# Mutating a helical minibinder against a Nocardia metallo-hydrolase

An arginine projected from a helix of the target, an M20/M25/M40 family metallo-hydrolase from Nocardia, toward aspartates on an 86-residue minibinder. All structures were computed, and each reported effect came from a prediction rather than a measurement.

Target: MPSSTTTFPDQLSRLLPEAELVRLAAELTAIPSFTGQETPLAVHVRNALLRNDIHAYHQEVQPGRLQTIARLGPETGTPALLLNGHLDMDPLGHDQPRTPFTARRDGDRLYGAGLHHMKSGLAAILGAAIMVRRSGIALRRPLLLEFVVGELQGGTGTGHALRSGLTADAAVVPEPSSVRRVITRTAGVHKFAVDMPPMDRPADCAVVRDITELLAQVSDFRVEERGLALPYSYCGNDTTHLSRAGIECCLFGPRGAGPDTEHHVLISEMRACADTLALLAARRCG

Starting binder: LARRRRELKAAQDEVIDKQKAVMEQILQLDAEIAELEAAGGGGEEEIEARRARIKELEKESMRYDKQIDALTEQLLEVKRAMRRAQ

Predicted starting complex, target first:
Amino acid sequence: MPSSTTTFPDQLSRLLPEAELVRLAAELTAIPSFTGQETPLAVHVRNALLRNDIHAYHQEVQPGRLQTIARLGPETGTPALLLNGHLDMDPLGHDQPRTPFTARRDGDRLYGAGLHHMKSGLAAILGAAIMVRRSGIALRRPLLLEFVVGELQGGTGTGHALRSGLTADAAVVPEPSSVRRVITRTAGVHKFAVDMPPMDRPADCAVVRDITELLAQVSDFRVEERGLALPYSYCGNDTTHLSRAGIECCLFGPRGAGPDTEHHVLISEMRACADTLALLAARRCG
Amino acid sequence: LARRRRELKAAQDEVIDKQKAVMEQILQLDAEIAELEAAGGGGEEEIEARRARIKELEKESMRYDKQIDALTEQLLEVKRAMRRAQ
Repeated sequence: MPSSTTTFPDQLSRLLPEAELVRLAAELTAIPSFTGQETPLAVHVRNALLRNDIHAYHQEVQPGRLQTIARLGPETGTPALLLNGHLDMDPLGHDQPRTPFTARRDGDRLYGAGLHHMKSGLAAILGAAIMVRRSGIALRRPLLLEFVVGELQGGTGTGHALRSGLTADAAVVPEPSSVRRVITRTAGVHKFAVDMPPMDRPADCAVVRDITELLAQVSDFRVEERGLALPYSYCGNDTTHLSRAGIECCLFGPRGAGPDTEHHVLISEMRACADTLALLAARRCG
Repeated sequence: LARRRRELKAAQDEVIDKQKAVMEQILQLDAEIAELEAAGGGGEEEIEARRARIKELEKESMRYDKQIDALTEQLLEVKRAMRRAQ
């Protein structure tokens, strides 16, 4: 009985249960990835994608320094959507828990070093890709994934990917803005040997409108700020290079709450981000 | 082709498991070094021995990485062949 059609949005929690999404984030947390030392995490991510029947490979950005690229859908043609996130993490502060690399769940909060910036966003990218793959949806244009090195060094990995010819019509970078914000404007950073150009895109561009609609479809969250959102608009990130290359891009990613936001992520936001990105990929690439 | 794809996938998963085990050993040795350094003074010989072991494990991990890449290319070729047979 082929009867009522279960659409992709209705299948998301079955395609990727919350426990599996949390496990993806916990596995990322378990591998320290300080700037310059990202290769073990890049290897882990590539292997996780391959295990899930997603084509993935490394780029060698510098000798021994690997980043991970993945692609769903057709082998050729310009990707309609890029999901990009950085592998490197901030140094540990002196107030870190005794076991910073062991994720710990407390209700809706998942604690662990690097989850805030930005391994929970990486989990959302992985989760979205896995849901799209498991759905069996035939993509007409490729979905491109980039797990890059050296964001904290001015976006070295994203620069390498661009120079290698990787591009897309639109991109989302899930930095910890909260899913209630879609950021299209950031200040530029220019230092000796480091250049992060500004991102200045319309607050109502197509990718922002799509995210706004799709987030409301899969969650109780609503986009509350678009375009400029302090303090996030003052930080450099990989969107600045993507925007300079002509890609319609934005920041949209999970965040924690309260005074200890740097030590955790809200699982509900990670879920909503992954679901929104999966639907966005289906819309733009399907 | 379907049997070959399944055989290649199983081989790749096996190498991935081996690489994961090596990476877990590296992480454990890194944690041990951090403890020795935090203890302050002494233990330099123990630290250097662990760093040497990490270097050997990193070489092993990279050998597995190359095997995984080769299997990935073979899987891609099988996928292309399956499309051509349609």

Each candidate was compared with the parent sequence, the best design so far. Residues not labelled as the target's belong to the binder.

## Aspartate 13 to glutamate

Asp13, on helix 1, grazed target Arg51. Next to the parent sequence, the glutamate variant was predicted to bind worse and was discarded. The longer side chain formed a salt bridge with that arginine, so the contacts did not explain the decline.

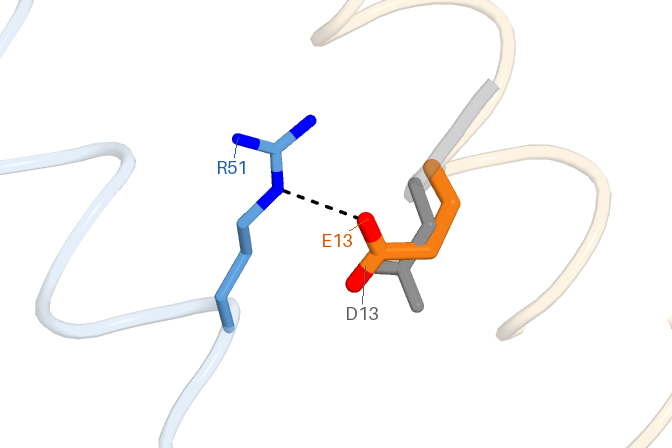
Aspartate 13 to glutamate beside target Arg51, with old side chains gray, new ones orange and target residues blue. These views use one predicted model apiece and draw its polar contacts as dashes; some don't hold up in repeat predictions, and the text doesn't count them.

## Aspartate 17 to alanine

Asp17, one turn along, formed a salt bridge with target Arg51. With alanine, predicted binding improved, and the mutation was kept. Ala17 made no lasting contact, but the binder shifted: Gln19 hydrogen-bonded to target Arg46 instead of Asn47, while Met23 and Leu27 reached target Thr39 and Pro40, respectively. The new seating probably outweighed the lost pairing.

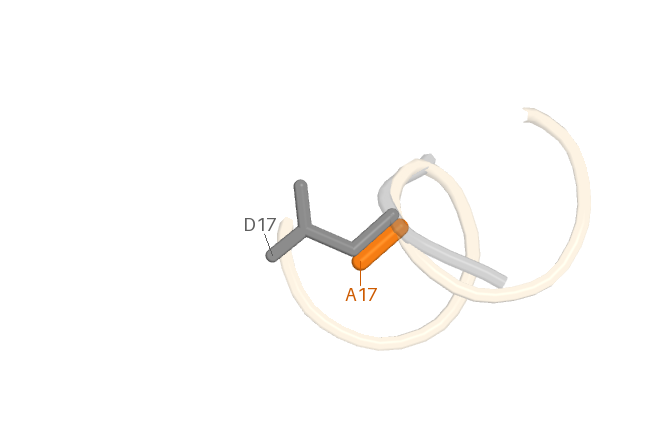
Aspartate 17 to alanine, with the old binder superimposed on the new pose.

## Glutamine 19 to asparagine

Gln19 lay against target Val43 while bonding to Arg46. For the asparagine candidate, modelled association was strongly disfavored, and it was rejected. No reliable binding arrangement emerged; the shorter amide perhaps could not reach these partners.

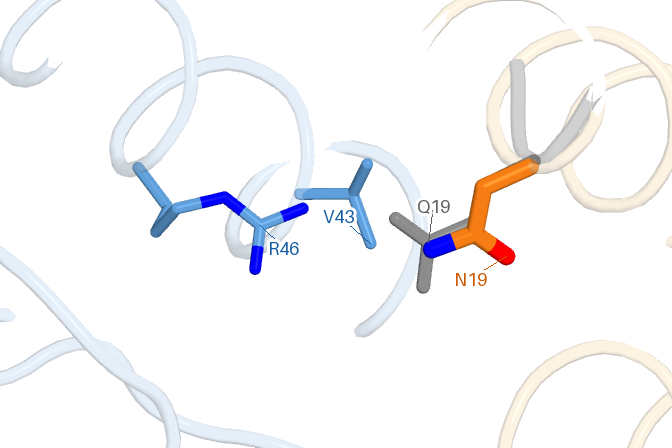
Glutamine 19 to asparagine, overlaid on the earlier pose near target Val43 and Arg46.

## Lysine 79 to arginine

Lys79, on helix 2, sat near the similarly charged target Arg133. For predicted binding, arginine was inconsequential, and lysine stayed. Any repulsion presumably persisted.

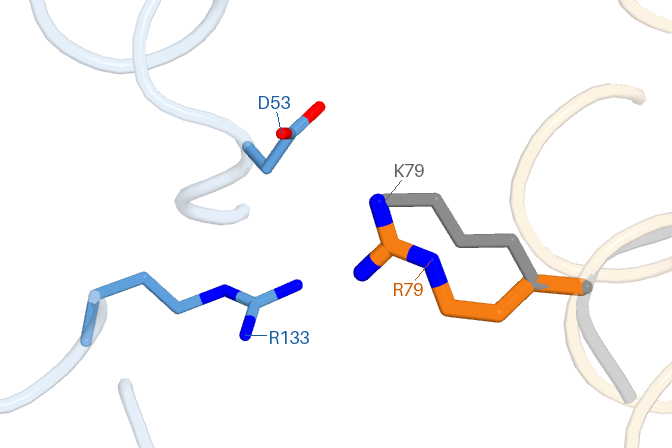
Lysine 79 to arginine near target Asp53 and Arg133.

## Glutamate 58 to arginine

Glu58, on helix 2, rested on target loop residue Gly64. The arginine variant was predicted to bind about as well as the parent sequence, which was retained. Arg58 kept that contact and hydrogen-bonded to the backbone of target Gly36, suggesting that charge mattered little here.

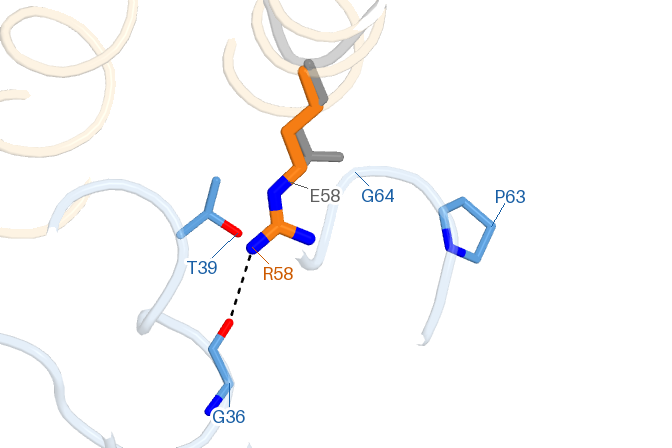
Glutamate 58 to arginine near target Gly36, Thr39, Pro63 and Gly64.

## Glutamine 12 to arginine and isoleucine 16 to methionine

On helix 1, Gln12 brushed target Leu50, and Ile16 lay against target Asn47. Computed binding improved, and both mutations were carried forward. Both new side chains leaned on target Leu50, with Met16 also keeping the asparagine contact. Long, flexible chains probably covered the leucine better, although their contributions were not separated.

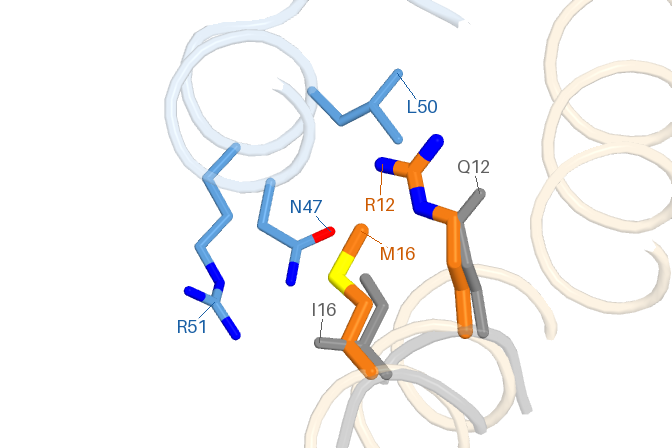
Glutamine 12 to arginine and isoleucine 16 to methionine beside target Asn47, Leu50 and Arg51.

## Lysine 9 to valine and glutamate 58 to tryptophan

Lys9, on helix 1, paired with target Asp53, while Glu58 touched target Gly64. Predicted association was heavily disfavored relative to the parent sequence, and both mutations were dropped. Val9 lost the salt bridge, although Lys79 gained one to the same aspartate; Trp58 spread across target Thr39, Gly64 and Leu66. Either the missing charge or the bulky ring could have been responsible.

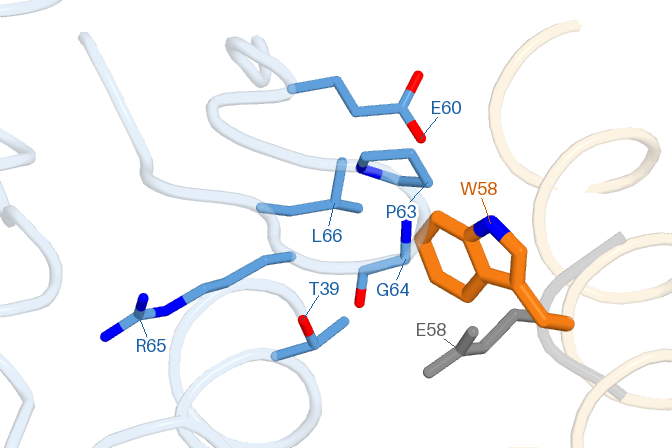
Glutamate 58 to tryptophan near target Thr39, Gly64 and Leu66.

## Aspartate 65 to serine and threonine 72 to valine

On helix 2, Asp65 formed a salt bridge with target Arg46 and hydrogen-bonded to target His58; Thr72 skimmed target Leu50 and His55. The pair was harmful to modelled binding and was discarded. Ser65 kept the hydrogen bond but lost the salt bridge, a plausible cost that Val72, now against the leucine, apparently did not repay.

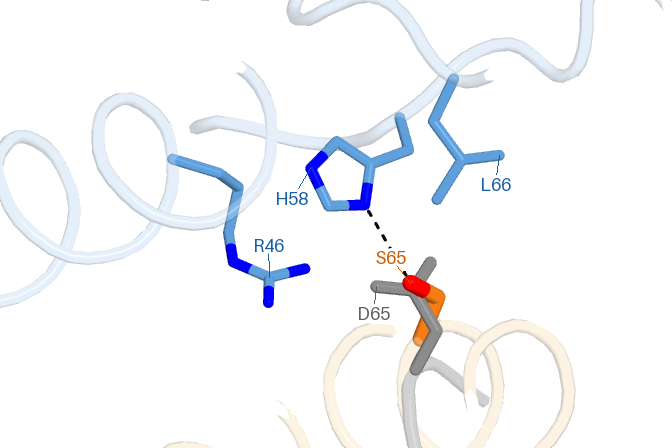
Aspartate 65 to serine beside target Arg46, His58 and Leu66.

## Glutamine 19 to glutamate and aspartate 69 to tryptophan

Gln19 contacted target Val43 and Arg46, while Asp69, on helix 2, lightly touched target Arg46 and Tyr57. This candidate was predicted to bind worse and was set aside. Glu19 gained a salt bridge to target Arg46 and a hydrogen bond to Asn47, and Trp69 lay against target His55 and Tyr57. These gains left the decline unexplained.

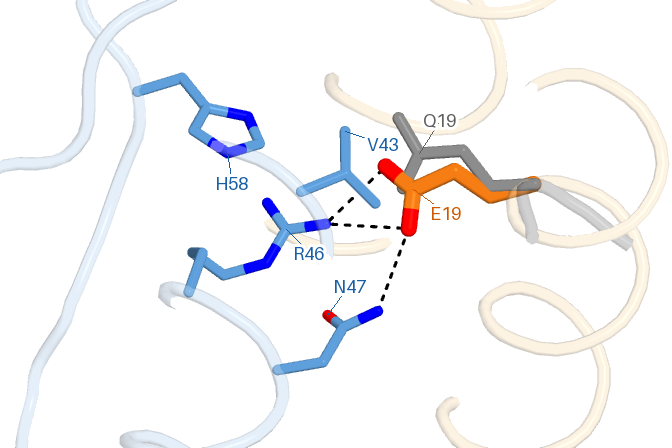
Glutamine 19 to glutamate near target Val43, Arg46, Asn47 and His58.

## Aspartate 13 to glutamate and aspartate 30 to tyrosine

Asp13 still grazed target Arg51, and Asp30, farther along helix 1, met target loop residue Gln37. Predicted binding improved, and both mutations entered the parent sequence. Glu13 paired with target Arg51, Arg5 paired with target Asp53, and Tyr30 offered the glutamine a broad ring. Glu13 alone had been unfavorable, so the gain may have come from tyrosine, but the intervening mutations could also have changed the glutamate's effect.

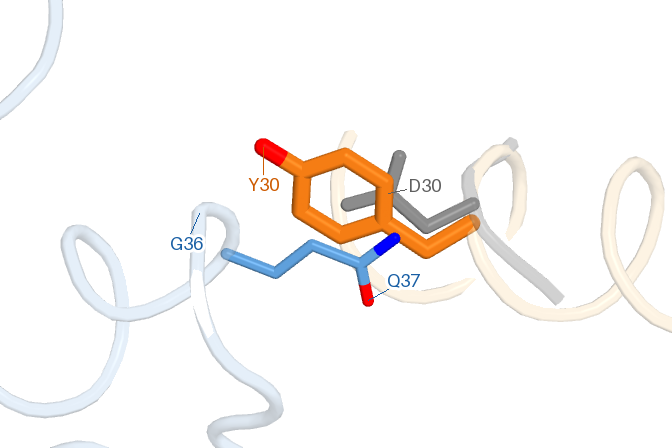
Aspartate 30 to tyrosine beside target Gly36 and Gln37.

## Aspartate 65 to glycine and arginine 80 to lysine

Asp65 engaged target Arg46 and His58, while Arg80, late in helix 2, paired with target Glu75. Computed association was disfavored, and neither mutation was kept. Both positions lost their salt bridges, as did Arg5 and Lys9, although Asp69 paired with target Arg46. As with serine, removing the carboxylate at 65 was a likely cost; glycine may also have loosened the helix.

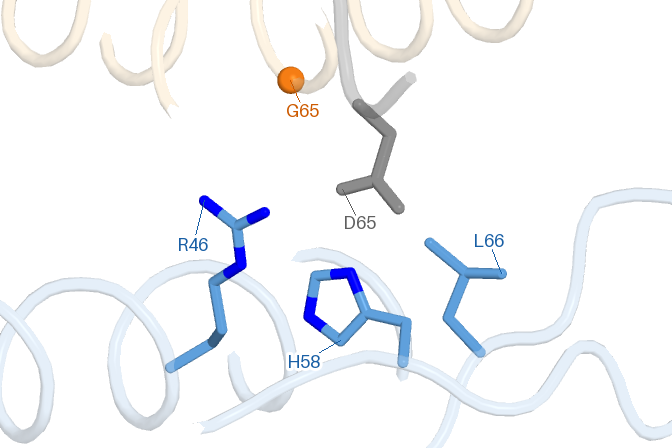
Aspartate 65 to glycine beside target Arg46, His58 and Leu66.

## Arginine 80 to alanine

Arg80 formed a salt bridge with target Glu75. For predicted binding, alanine made little difference, and arginine stayed. Ala80 had no stable contact, so the bridge seemed dispensable, pointing to position 65 as the previous candidate's main problem.

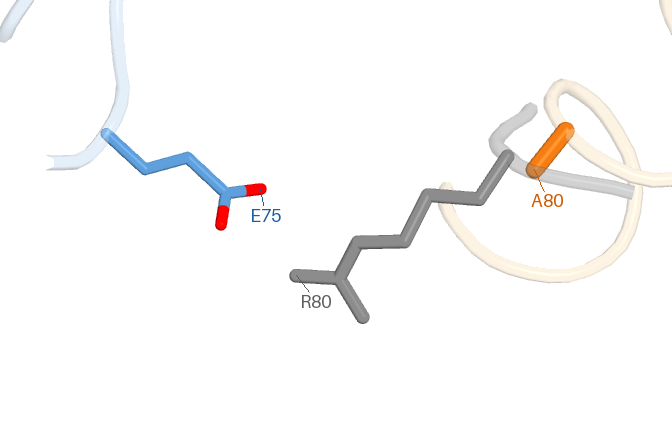
Arginine 80 to alanine near target Glu75.

## Arginine 12 to isoleucine and leucine 27 to phenylalanine

Arg12 covered target Leu50, and Leu27, on helix 1, nestled against target Ile31 and Pro40. The variant was predicted to bind worse than the parent sequence and was rejected. Ile12 lost contact, and Phe27 only skimmed target Pro32. Shape apparently mattered more than hydrophobicity, though neither mutation was tested alone.

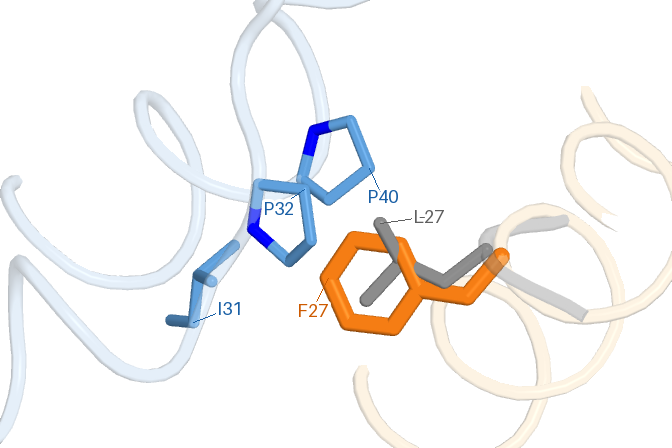
Leucine 27 to phenylalanine near target Ile31, Pro32 and Pro40.

## Leucine 76 to valine and lysine 79 to asparagine

On helix 2, Leu76 brushed target His55, and Lys79 lay near target Arg133. Modelled binding was essentially unaffected, and the parent sequence stood. Val76 made only glancing contacts and Asn79 none that persisted, suggesting that the nearby like charges had cost little.

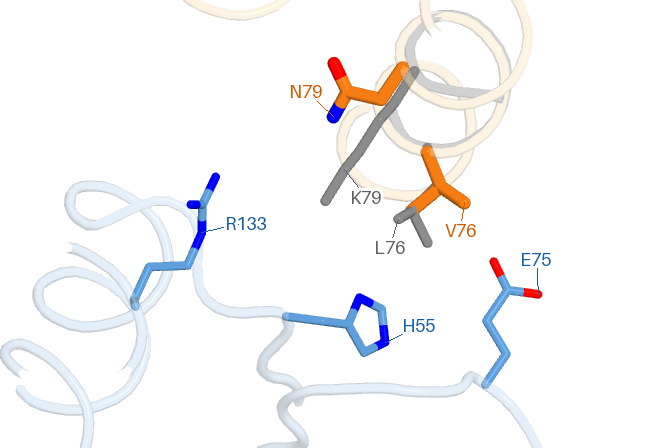
Leucine 76 to valine and lysine 79 to asparagine near target His55, Glu75 and Arg133.

## Isoleucine 26 to lysine and threonine 72 to aspartate

Ile26, on helix 1, grazed target Pro40, while Thr72 skimmed target Leu50 and His55. Predicted association was strongly disfavored, and the candidate was dropped. No dependable pose was found; placing either charge beside a nonpolar surface may have been costly.

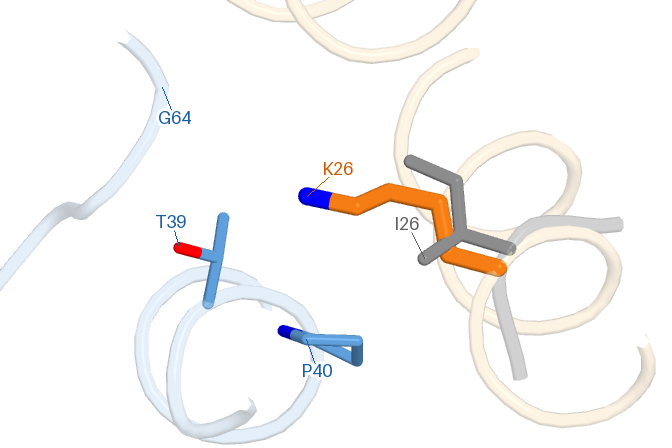
Isoleucine 26 to lysine, overlaid on the earlier pose near target Thr39, Pro40 and Gly64.

## The final design

The best design carried Arg12, Glu13, Met16, Ala17 and Tyr30. It was predicted to bind far better than the starting binder, through a confidently modelled interface.

Final binder: LARRRRELKAAREEVMAKQKAVMEQILQLYAEIAELEAAGGGGEEEIEARRARIKELEKESMRYDKQIDALTEQLLEVKRAMRRAQ

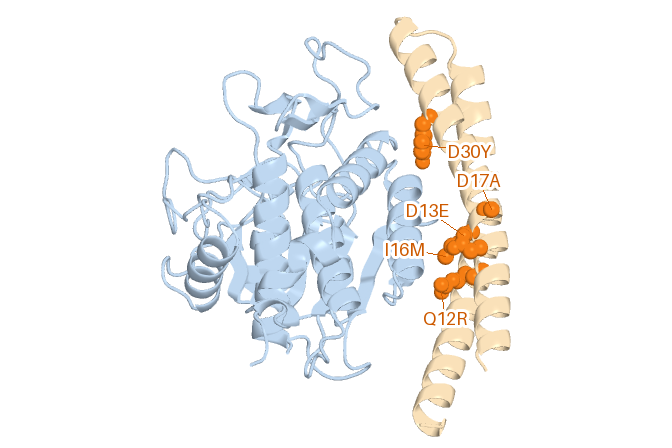
The final complex, with the target pale blue, the binder pale orange and mutated side chains as orange spheres.

## What the target wanted

The predictions favored surrounding target Arg46 with glutamine at 19, aspartate at 65 and the nonpolar Ile68. Along helix 1, they favored long side chains at 12 and 16 over target Leu50, alanine at 17, and Met23 and Leu27 around target Pro40. Tyr30 beside target Gln37 and Glu13 beside target Arg51 were favored as a pair, and positive residues at 5 and 9 complemented target Asp53. Positions 76, 79 and 80 tolerated the changes tried.

The clearest thing to avoid was shortening Gln19. The predictions also disfavored candidates that removed the charge at 9 or 65, added charge at 26 and 72, or placed large rings at 27, 58 or 69, though all of these came from paired mutations. An added salt bridge did not by itself guarantee better predicted binding.